Changing a nanobody against a YbjN domain-containing protein

The target, a YbjN domain-containing protein from Actinomycetes: MGAVPHLLHVPREEEQQVFSVRTFYDRPHGIDEKPRLLEAIDDWNRRTLWPKVYSHTNDDGTVRLIGEAQMLIGTGVSLEHFVSSTVSWVRASIEFDRWLVEQLGLEADIDSDGDDKPGDDEA

The starting nanobody: QVQLVESGGGSVQPGESLRLSCQASGRTFSLYDMAWYRQAPGKQRELVARIYVPGNILYGDSAWGRFTISRDNTRNTVYLQMTSLNVEDTAVYYCNGIGLKDLLSLALEEYWGRGTQVTVSS

The two are predicted to dock like this:
Amino acid sequence: MGAVPHLLHVPREEEQQVFSVRTFYDRPHGIDEKPRLLEAIDDWNRRTLWPKVYSHTNDDGTVRLIGEAQMLIGTGVSLEHFVSSTVSWVRASIEFDRWLVEQLGLEADIDSDGDDKPGDDEA
Amino acid sequence: QVQLVESGGGSVQPGESLRLSCQASGRTFSLYDMAWYRQAPGKQRELVARIYVPGNILYGDSAWGRFTISRDNTRNTVYLQMTSLNVEDTAVYYCNGIGLKDLLSLALEEYWGRGTQVTVSS
């Protein structure tokens, strides 16, 4: 699965600071698949706290899914809890993709060649 | 020595309930994702339920609506409450824990229990 974590939005001067991880799922979907996708992610979102999954339709008409998890950190969290929770988010985000493939009978991720790894978007 | 020890398995009739427990020893698993897996004869091991560190839960399709996973970090214990059991729930149930070995390396470590048998028959 070609999920790649992207830039975290750094906290602002607000009283509550939020740490976010966003996963962009690489599997493209045709616009005709969107109703089925929306139904599946609604089922997921109803049953789990994170990742929150939503769709985005690109300019070329393809639909991609985005997963998001957030933590309020303005009051402070221990480093151990912060890191362990973030790892849990990544694992759940991977599990979402496996679940989606099974629910919709999708093909294997076409973005998984040996040289394209998570984190390649850091350029 | 780190061990996960399951208990609460047994034989029950269809429609009955059973509560499994998994006691961790030798290490506190409050910062581990904990899970129950099961393996029926002739089948692949499958996820029943996972409870993540911040408290999120994922249920496998066979468990949704019937089973509840919970954890008590003060007792270092994970539970699986199973209701409306049927013959297809007959399996060995395994406790699983995954967490960080080391914060600097971000390496994960994984532990499995030896399993507890659940048999549902009329």

The site was mostly helical. The nanobody's CDR1 and CDR3 lay along the target helix bearing E80, V83, S88 and R91, while CDR2 reached the target loop at L49 and W50. Residues are numbered sequentially along each chain, without an antibody scheme.

Every structure and binding effect here came from calculation, and none from experiment. Each round changed the parent sequence, meaning the best nanobody up to that point.

Round 1. L103N, in CDR3, underperformed badly in silico. The leucine had rested on target L79, E80 and V83, and the variant could not be placed reliably. A polar amide was probably a poor match for this largely greasy patch.

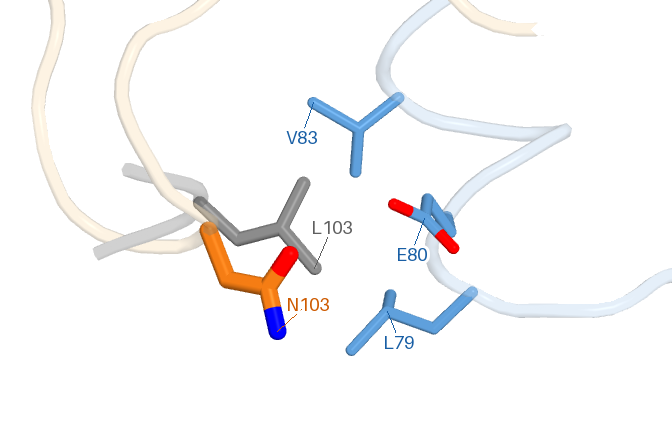
L103N overlaid on the parent's pose near target L79, E80 and V83, with the old side chain gray, the new one orange and target residues blue. Throughout, dashed lines are the polar contacts of just the one model drawn; only those that persist from model to model count as bonds in the text.

Round 2. With R50S, in CDR2, predicted binding was much weaker. The arginine had sat near target R91, so removing a like charge might have seemed helpful, yet no dependable pose emerged. That contact does not explain the loss.

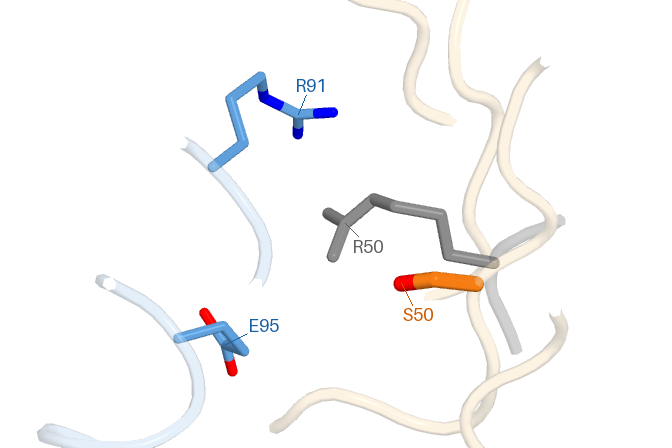
R50S beside target R91 and E95.

Round 3. Y52V, also in CDR2, fell far short of the parent sequence in silico. The tyrosine had lain against target W50, S88 and A92. The variant's placement was uncertain, but valine was presumably too small to span that surface.

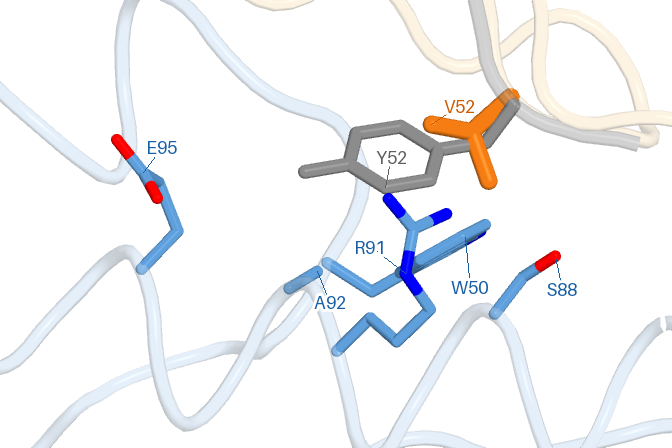
Y52V overlaid on the parent's pose, with target W50, S88, R91 and A92.

Round 4. E109K weakened predicted binding. This CDR3 glutamate had no lasting contact with the target, and the lysine variant found no trustworthy pose. Reversing the charge may have mattered indirectly, though the contacts offer no explanation.

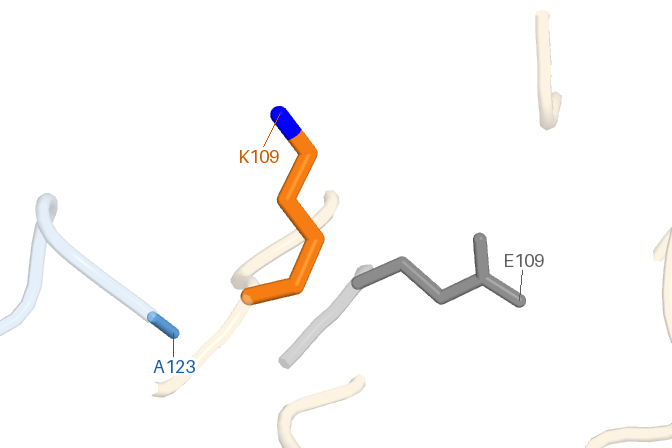
E109K with target A123.

Round 5. L58R, in CDR2, underperformed by a wide margin in silico. The leucine had leaned on target W44 and E95. Arginine could in principle pair with that glutamate, but the model settled on no clear arrangement, suggesting that nonpolar packing mattered more here.

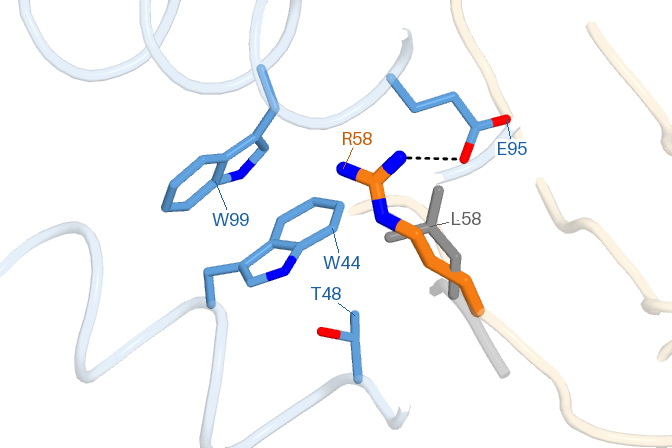
L58R near target W44, E95 and W99.

Round 6. D33T in CDR1 and P54N in CDR2 together gave weaker predicted binding. The aspartate had formed a salt bridge with target R91 and a hydrogen bond to S88; the proline had touched target W50 and S85. The new pose was unreliable. Threonine cannot make a salt bridge, but either change could have been responsible.

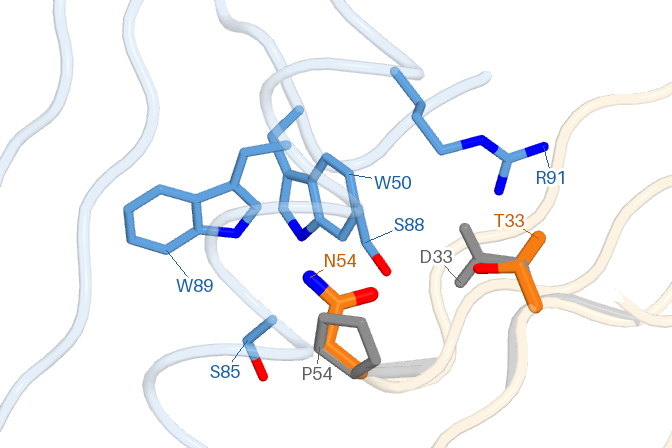
D33T and P54N overlaid on the parent's pose, with target W50, S85, S88 and R91.

Round 7. The CDR1 pair L31S and D33N underperformed in silico. No convincing pose remained. Serine offered less surface than the leucine that had covered target E80 and S84, while asparagine kept aspartate's shape without its charge for target R91. Either loss was a plausible cause.

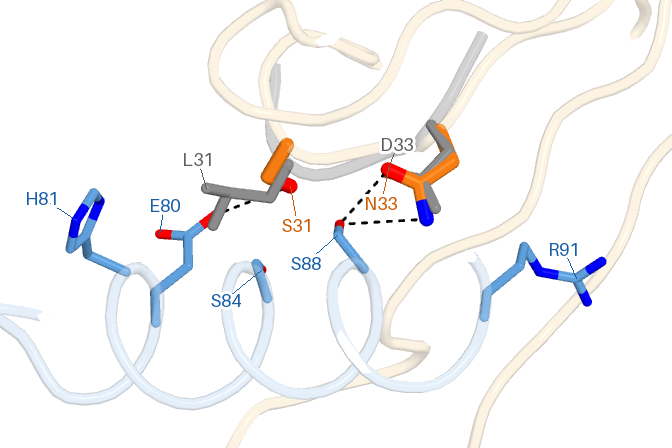
L31S and D33N near target E80, S84, S88 and R91.

Round 8. L108Q, in CDR3, outperformed the starting nanobody in silico. The leucine had only grazed target V87 and R91, whereas glutamine hydrogen-bonded to R91, probably a better use of a spot beside a charged group. Binder D33 also settled against target S88, and binder R50 no longer crowded target R91. This became the parent sequence.

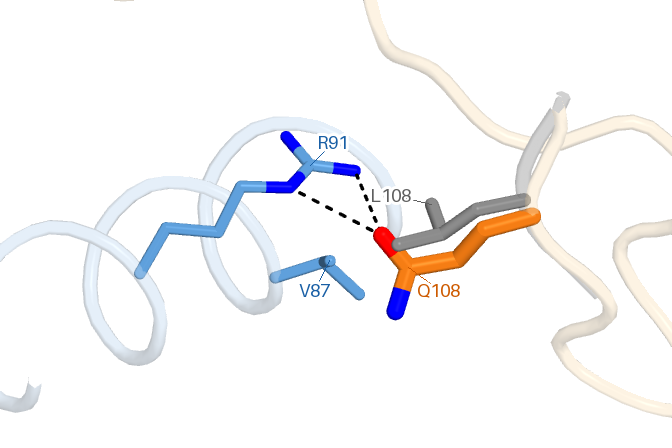
L108Q beside target V87 and R91.

Round 9. With V53I and L58F, both in CDR2, predicted binding was stronger. Isoleucine kept valine's contact with target S84 and added packing and a backbone hydrogen bond at S88. Phenylalanine retained target W44 and E95 and also reached W99. Binder Y52 traded target S88 for R91. Larger nonpolar side chains seemed to fill the site better, although their contributions could not be separated. Both were carried forward.

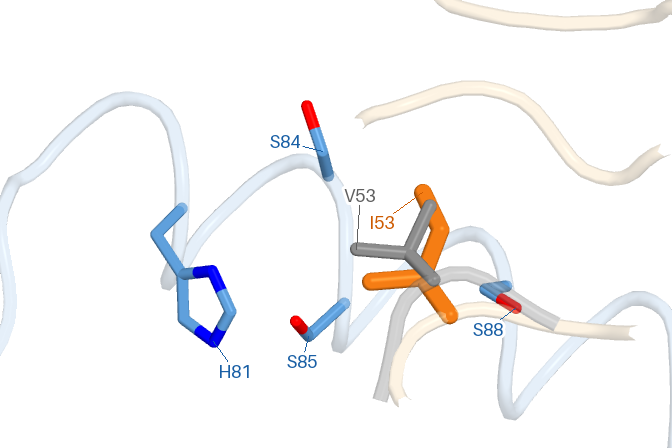
V53I near target S84, S85 and S88.

Round 10. P54G and E109D together outperformed the parent sequence in silico. Glycine merely brushed target W50, where proline had packed, and aspartate, like glutamate, made no persistent contact. Elsewhere, binder Y59 gained a backbone hydrogen bond to target R47, while binder D33 lost its packing on target R91 but kept the salt bridge. A more flexible CDR2 may have helped, though neither change was tested alone. Both joined the parent sequence.

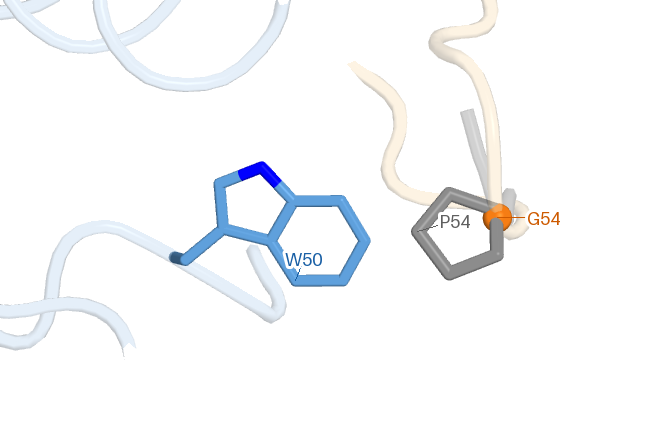
P54G beside target W50, with the old binder overlaid on the new pose.

Round 11. Predicted binding weakened with I53V and G55R, in CDR2. Valine held target S88 but lost S84. Arginine only skimmed target L49, where glycine had skimmed both L49 and W50. Binder Y52 gained contact with target W50, but binder Y59 lost its bond to target R47. Reduced packing or a disturbed loop could have accounted for the decline.

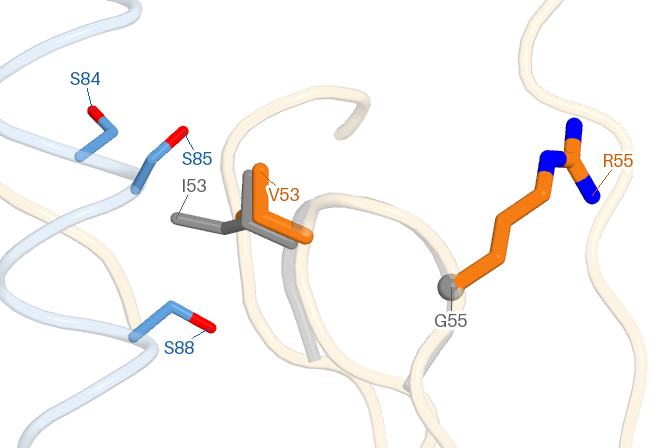
I53V and G55R, with target S84, S85 and S88.

Round 12. G99S and Y111F, in CDR3, underperformed in silico. Serine, like glycine, hardly met target R91, and neither aromatic residue engaged the target consistently. Binder D33 even regained its packing on target R91, so the contacts leave this result unexplained.

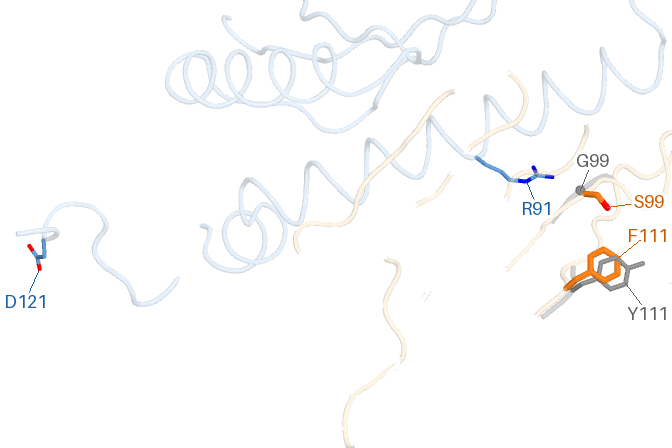
G99S and Y111F, with target R91 and D121.

Round 13. N56Q made predicted binding far weaker. This CDR2 asparagine had hydrogen-bonded to the backbone of target L49 and W50. Glutamine still lay against both residues but lost those bonds. One extra methylene apparently put the amide out of register with the loop.

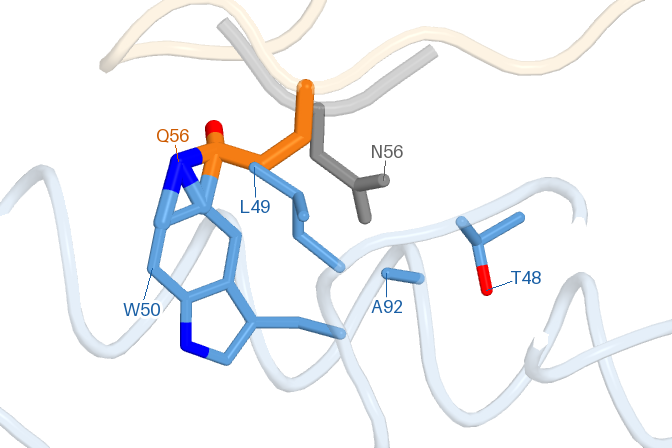
N56Q beside target T48, L49 and W50.

Round 14. Combining Y59W in CDR2 with Y111N in CDR3 gave weaker predicted binding. Tryptophan packed against target R47 in place of the backbone hydrogen bond, and framework D61 lost its bond to target Q103. Position 111 still had no stable partner. The lost bonds may have outweighed the packing, though Y111N could have contributed.

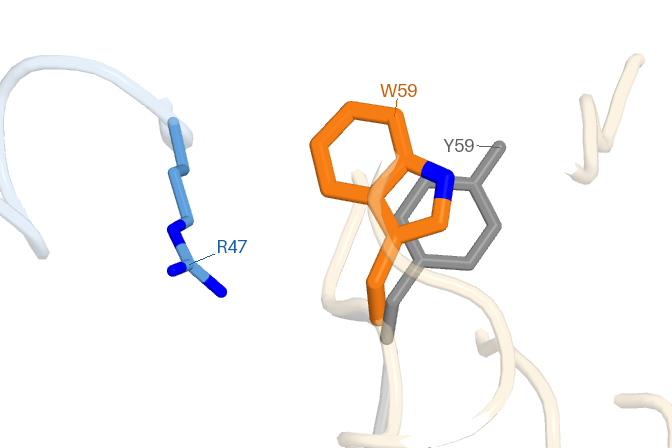
Y59W beside target R47.

Round 15. L31R, in CDR1, underperformed sharply in silico. In this parent sequence, leucine packed against target E80 and H81. Arginine kept only E80 and formed no salt bridge with it, suggesting that a compact nonpolar fit was worth more than an opposite charge.

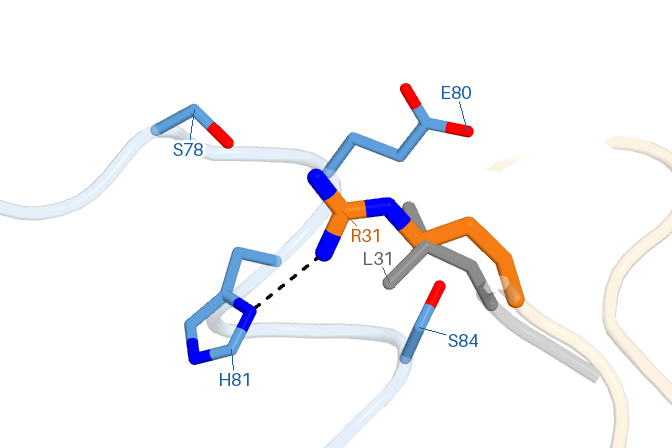
L31R near target E80, H81 and S84.

Round 16. G54Q in CDR2 with I98W in CDR3 left predicted binding much weaker. Glutamine packed on target W50, which glycine had scarcely touched, and hydrogen-bonded to S85 and W89. Tryptophan, like isoleucine, lay on target R91, and binder Y52 gained target W50. However, binder Q108 lost its bond to target R91, and binder R50 again approached that like charge. Packing also disappeared between binder L31 and target H81, and between binder D33 and target S88. The added bulk at either position may have displaced more valuable contacts.

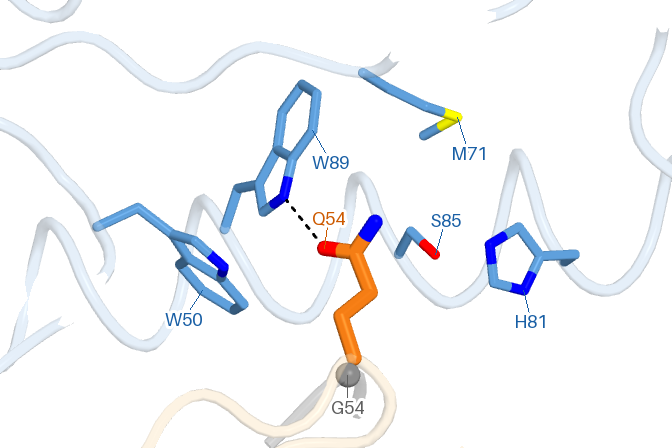
G54Q near target W50, S85 and W89.

Round 17. L31N and D33Q, in CDR1, heavily underperformed in silico. Leucine's packing on target E80 and H81 and aspartate's bonds to target S88 and R91 gave way to an uncertain pose. Two neutral amides probably could not supply the nonpolar surface and negative charge, though the blame could not be divided.

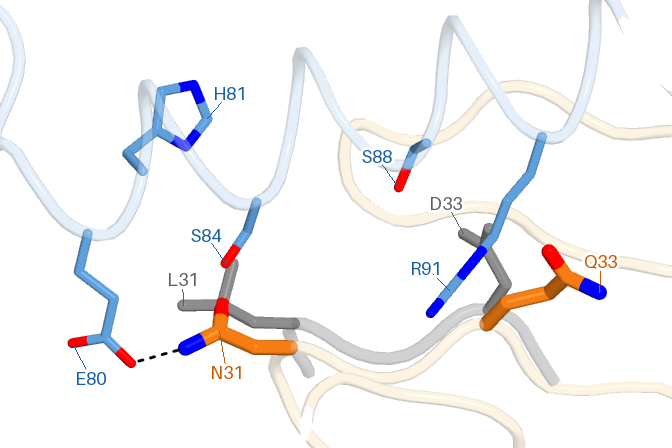
L31N and D33Q near target E80, H81, S88 and R91.

The best design overall came from round 10 and carried V53I, P54G, L58F, L108Q and E109D. It far outperformed the start in silico, with a confidently modelled interface.

Its sequence: QVQLVESGGGSVQPGESLRLSCQASGRTFSLYDMAWYRQAPGKQRELVARIYIGGNIFYGDSAWGRFTISRDNTRNTVYLQMTSLNVEDTAVYYCNGIGLKDLLSLAQDEYWGRGTQVTVSS

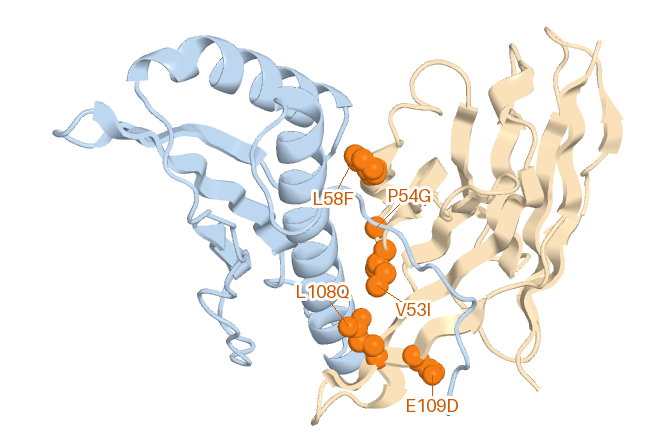
The final complex, with the target pale blue, the binder pale orange and side chains that differ from the start as orange spheres.

What did this target want? The predictions favored nonpolar side chains along its helices: binder L31 on target E80 and H81, L100 and L103 around target V83, I53 on target S84 and S88, and F58 among target W44, E95 and W99. At target R91, they favored packing from binder Y52 and I98, a hydrogen bond from Q108 and a negative charge at D33, although D33 was never changed alone. The target loop at L49 and W50 called for the short amide of binder N56. Glycine at binder 54 accompanied a backbone bond from Y59 to target R47, on shared evidence only.

The predictions argued against arginine at binder 31 or 58, asparagine at 103, valine at 52, a longer amide at 56, and adding bulk at 54 and 98 together. They also favored keeping binder R50 and an acidic residue at 109, for reasons the contacts did not reveal.